Scientist: The target is [ribosomal protein bS18]-alanine N-acetyltransferase from Bacillota.

Its sequence is: MIFKEMKDTDLVRVLELEQACFKQPWLEKDCLYELNENPFSHGWILLDEDTIVGYAFLWETFEMAQLARIGVDPNLRKRGYGKELMMYLFDRAREVACEYMTLEVRASNEAALNLYQKMGFIQVNVSKSYYPDGEDAIVMTLAL

The starting minibinder is: MTIFEFYEEVEAIVRRFPDFPEVRFEAWELLKRVIRRGSPDEEMVEELEELEAEGEELQRRRR

Colleague: Every structure and effect we discuss is computed by a model rather than measured.

Scientist: What do E29Q and I35V, both in the binder's second helix, do together?

Colleague: Predicted affinity falls sharply. Q29 removes a negative charge near the target's E104, but binder R36 loses its salt bridge to that glutamate. V35, like the longer isoleucine, rests against target F40 and W59. Thinner packing or the lost bridge could be responsible; the two mutations aren't separated.

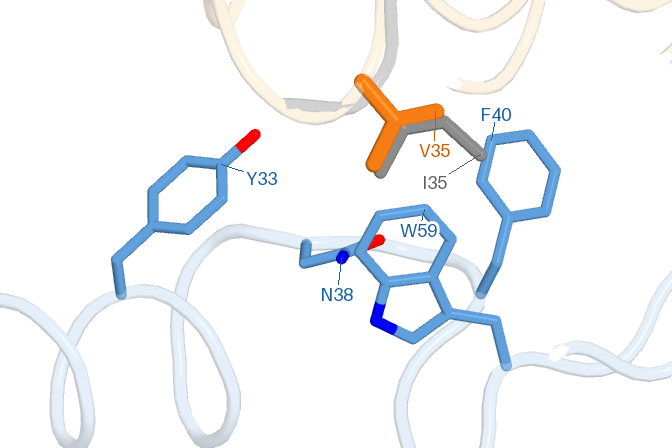
I35V beside target Y33, F40 and W59, with the old side chain gray, the new one orange and target residues blue. Only one of the repeated predictions is pictured each time, with dashes for its possible hydrogen bonds; the text follows the consensus of the predictions, so the two can differ.

Scientist: And I35F with R36E, in the same helix?

Colleague: This is a much poorer predicted binder than the start, and the model cannot place it reliably. R36 originally pairs with target E104 and hydrogen-bonds to target Y130, so a glutamate may bring repulsion instead. Phenylalanine might also be too bulky for the space I35 fills.

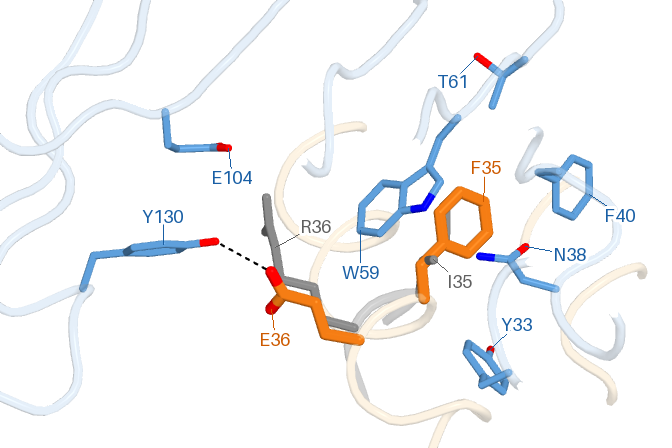
I35F and R36E with target F40, W59, E104 and Y130.

Scientist: How about L31V with I35E, also in helix 2?

Colleague: By the model, it is far less likely to bind, with no dependable pose. L31 only grazes target T61, whereas I35 nestles against the target's F40 and W59. Putting a carboxylate against those rings is a plausible cost, though L31V may contribute.

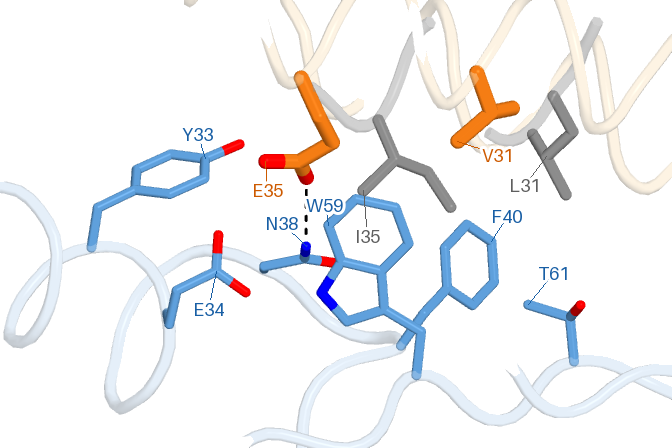
L31V and I35E with target F40, W59 and T61.

Scientist: What does W28F do in that helix?

Colleague: Predicted affinity rises, and this becomes the running best. Phenylalanine keeps tryptophan's packing against target F62, E63, M64 and Y100, giving up T61 and a hydrogen bond to E63. Meanwhile binder F4 reaches target F40, and binder Y7 meets target F62 and hydrogen-bonds to its backbone. Some other contacts go, but the smaller ring may let helix 1 settle better.

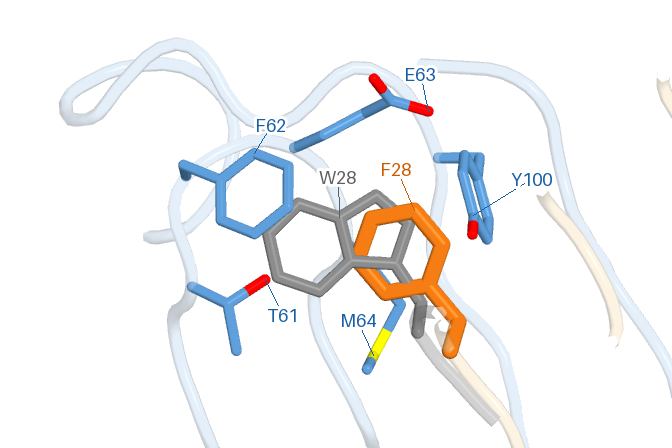
W28F among target T61, F62, E63, M64 and Y100.

Scientist: Carrying F28 forward, what about Y7R in helix 1?

Colleague: It is predicted to be damaging. Arginine still lies against target F40 and F62, but loses the T61 contact and the hydrogen bond to F62's backbone. A flexible, charged chain seems a poor substitute for tyrosine beside these aromatic residues.

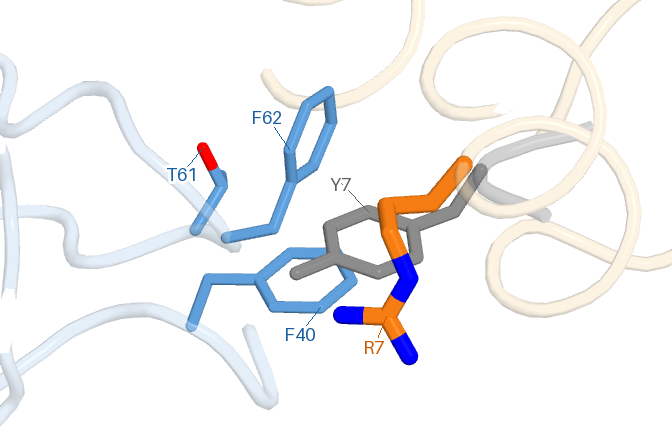
Y7R beside target F40, T61 and F62.

Scientist: And R36Y, back in helix 2?

Colleague: That makes a poorer predicted binder. Tyrosine retains contact with target W59, but neither the salt bridge to E104 nor the hydrogen bond to Y130. Packing alone apparently cannot replace arginine's polar interactions.

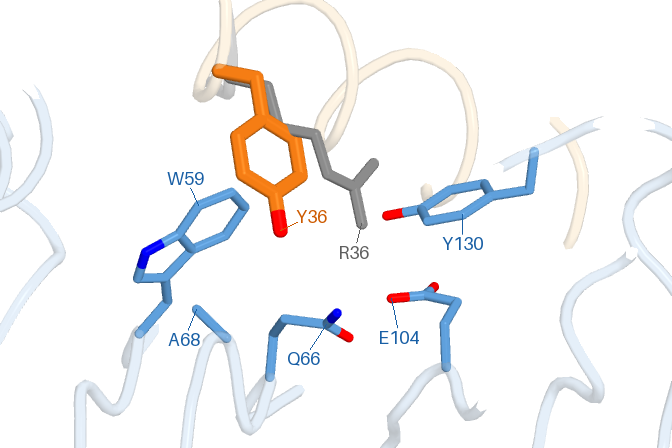
R36Y near target W59, E104 and Y130.

Scientist: Suppose Y7R comes with E9R, also in helix 1?

Colleague: Predicted affinity falls below the running best. R7 again lacks tyrosine's hold on target T61 and the F62 backbone. Position 9 makes no lasting target contact with either side chain, so Y7R is the likelier cause.

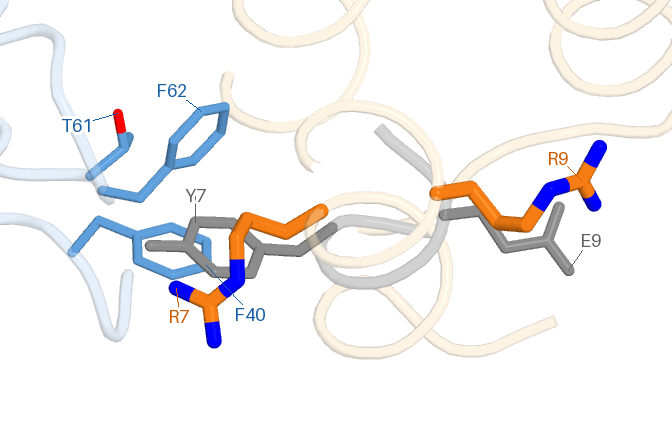
Y7R and E9R with target F40, T61 and F62.

Scientist: What happens with Q59L in helix 3?

Colleague: The mutation is predicted to be tolerated, with no clear gain, and isn't kept. Neither glutamine nor leucine steadily touches the target, so the added hydrophobic surface presumably has no partner.

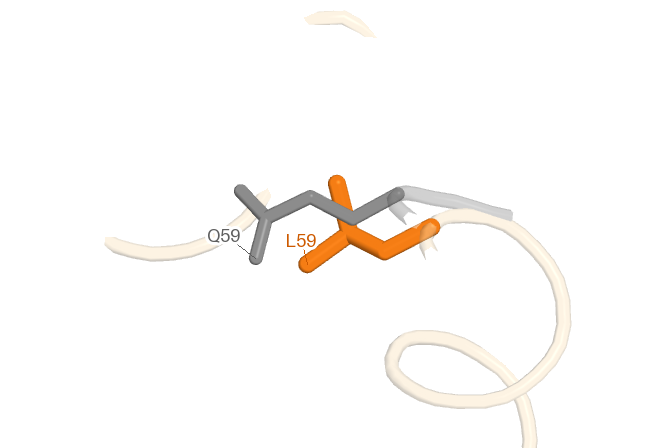
Q59L, with no target residue close enough to draw.

Scientist: How does Y7R fare alongside F28Y?

Colleague: The pair is predicted to be severely damaging. R7 loses the same contacts as before. Y28 hydrogen-bonds to target E63 and stays against M64, but no longer meets F62 or Y100. Disturbing both binder positions around the target's F62 may compound the cost.

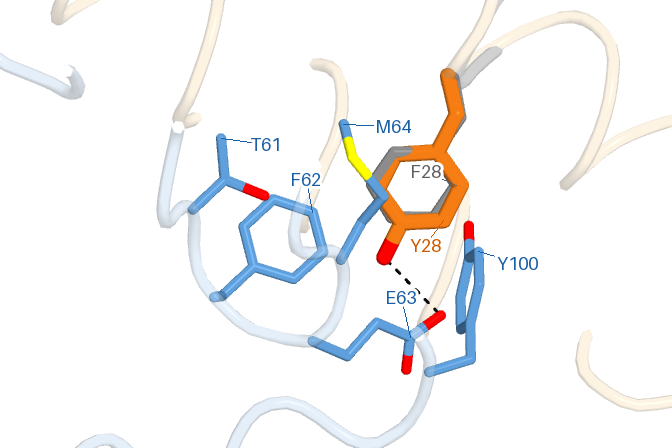
F28Y among target F62, E63, M64 and Y100.

Scientist: What about reversing a charge in helix 1 with E11R?

Colleague: The model rates it less likely to bind. Both side chains lean on target F62, while binder F4 loses contact with target F40. That could reflect a shift of the helix, but the local contact offers no explanation.

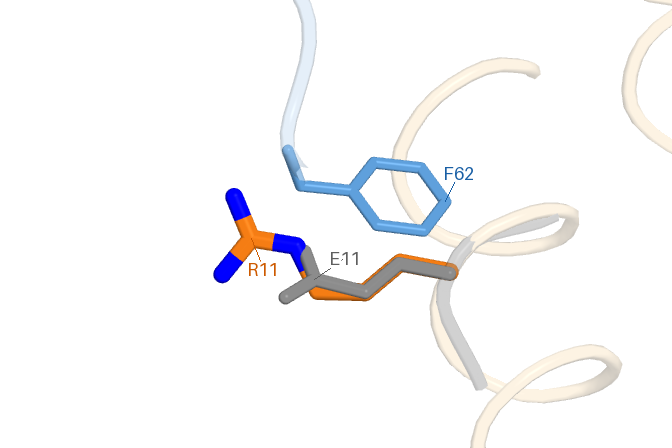
E11R beside target F62.

Scientist: And E9R by itself?

Colleague: Predicted affinity is essentially unchanged, so E9 stays. Neither residue engages the target consistently. This supports attributing the earlier Y7R and E9R result to position 7.

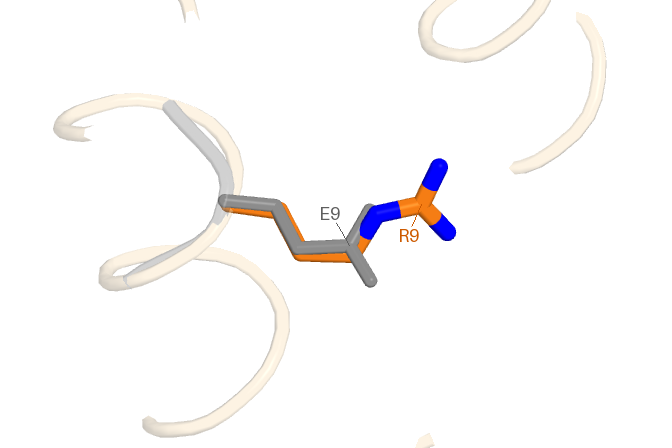
E9R, with no target residue within drawing range.

Scientist: What does I3V do, near the start of helix 1?

Colleague: It gives a far poorer predicted binder. Valine still touches target F40, and binder K32 even gains contact with target T102. Losing a carbon may loosen the fit against F40, but the contacts don't account for so large a drop.

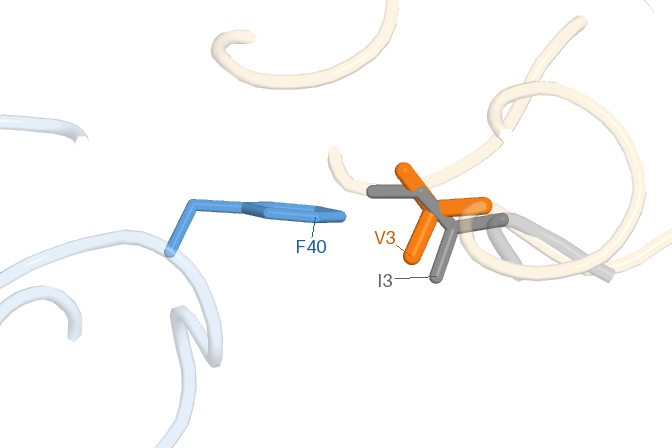
I3V beside target F40.

Scientist: What about Y7F, which removes just the hydroxyl?

Colleague: Predicted affinity falls steeply. The ring still sits against target F40, T61 and F62, but cannot hydrogen-bond to the F62 backbone. Binder F4 and V10 also lose target F40 and F62, respectively, while helix 2 contacts rearrange. The hydroxyl may help position helix 1, although arginine also lacks that bond and costs less, so the bond isn't the whole explanation.

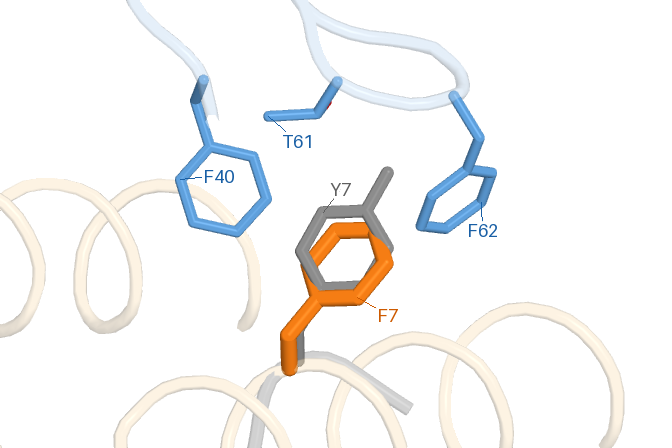
Y7F with target F40, T61 and F62.

Scientist: And I35H alone, in helix 2?

Colleague: That design is much less likely to bind, by the model, and its placement is uncertain. Isoleucine fits against target F40 and W59, with a backbone hydrogen bond to Y33. Histidine is flatter and more polar, which suggests this patch prefers an aliphatic side chain.

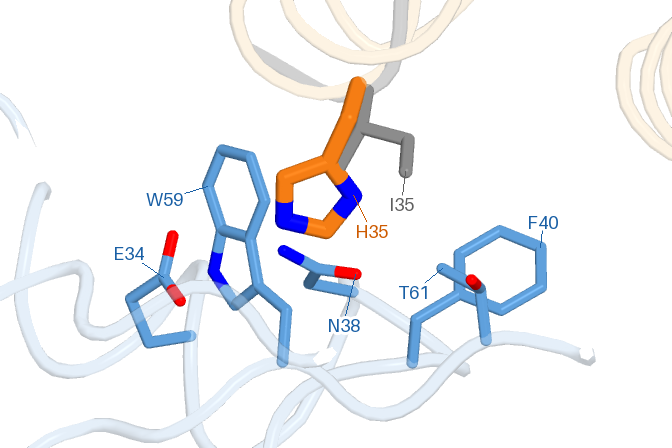
I35H laid onto the earlier design's pose, near target N38, F40 and W59.

Scientist: How does R15I in helix 1 turn out?

Colleague: It is a poorer predicted binder. Arginine only brushes target F62 in the running best, and isoleucine makes no stable contact. So small a difference doesn't readily explain the outcome.

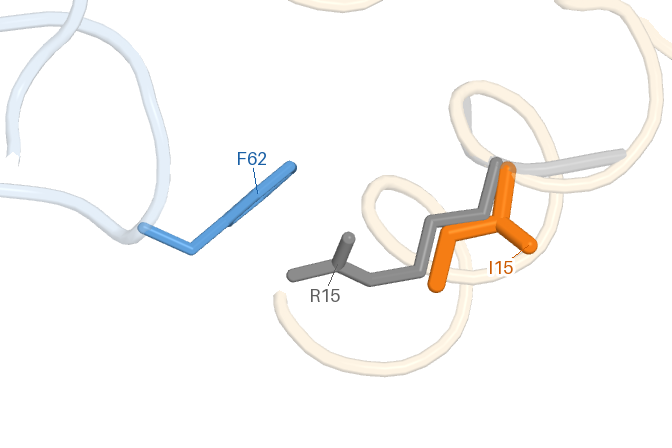
R15I near target F62.

Scientist: What about P21G with F28Y, both in helix 2?

Colleague: Together they lower predicted affinity. Y28 keeps phenylalanine's partners, target F62, E63, M64 and Y100, and adds a hydrogen bond to E63. Position 21 has no regular target contact before or after. Glycine might loosen the helix, or the hydroxyl might be costly to bury; this design can't distinguish them.

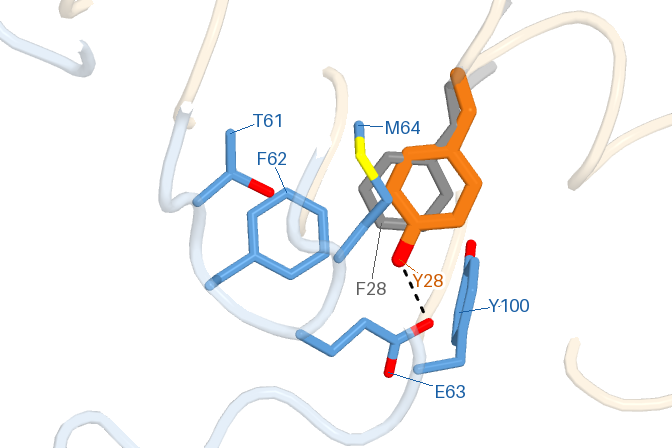
F28Y beside target F62, E63, M64 and Y100.

Scientist: And F28Y with V14F in helix 1?

Colleague: This combination is predicted to be advantageous and becomes the running best. Where V14 touches only target F62, F14 extends to E63 and M64 too. Y28 keeps target F62 and M64, leaves E63 and Y100, and hydrogen-bonds to T61. Binder L31 also gains target F62, although binder R24 loses its salt bridge to target E63. The two rings may enclose this stretch more fully, but neither mutation can be credited alone.

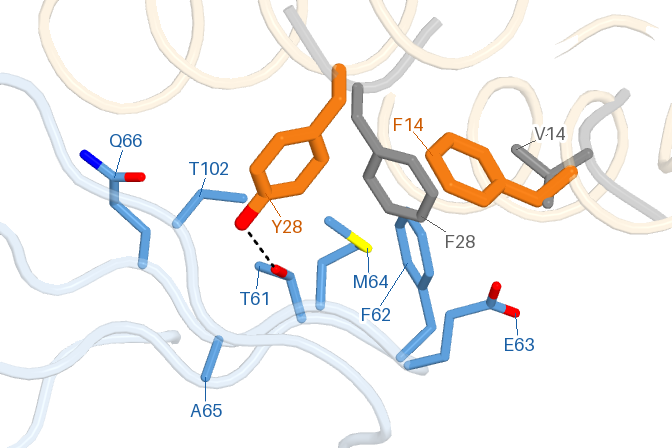
V14F and F28Y around target T61, F62, E63 and M64.

Scientist: With both carried forward, what do E11R in helix 1 and E47Q in helix 3 do?

Colleague: They are predicted to be tolerated, leaving the running best as it is. R11 lies against target F62 as glutamate does, and position 47 has no persistent target contact either way. The earlier predicted penalty for E11R doesn't appear, perhaps because of the new neighbors or E47Q.

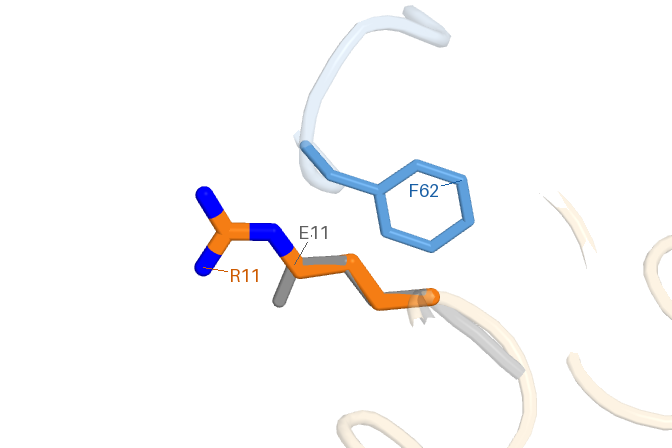
E11R next to target F62.

Scientist: Which design is best overall?

Colleague: The one carrying V14F and W28Y relative to the start, which is a far better predicted binder with a confidently modelled interface.

Its sequence is: MTIFEFYEEVEAIFRRFPDFPEVRFEAYELLKRVIRRGSPDEEMVEELEELEAEGEELQRRRR

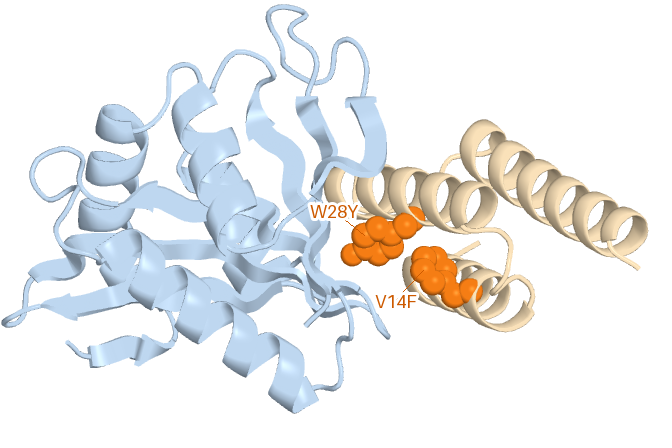
The whole final complex, with the target pale blue, the binder pale orange and the V14F and W28Y side chains as orange spheres.

Scientist: So what does this target want from a binder?

Colleague: The predictions favor close hydrophobic packing on the target's F40 and W59, with isoleucine at binder positions 3 and 35 and phenylalanine at 4. Around target T61 to M64, they favor binder aromatics: Y7, whose hydroxyl reaches the backbone of target F62, and F14 paired with Y28. With valine at 14, phenylalanine does better than tryptophan at 28. Near target E104, positive charge fits, with binder K32 and R36 forming salt bridges and R36 also hydrogen-bonding to target Y130.

They disfavor shortening binder I3, putting histidine at 35, replacing Y7 with arginine or phenylalanine, and the mutations R36Y and R15I. Valine, phenylalanine and glutamate at 35 also fare badly, though each is seen only with a second mutation. Y28 and R11 depend on the mutations accompanying them, and the changes away from the interface at 9 and 59 bring no predicted gain.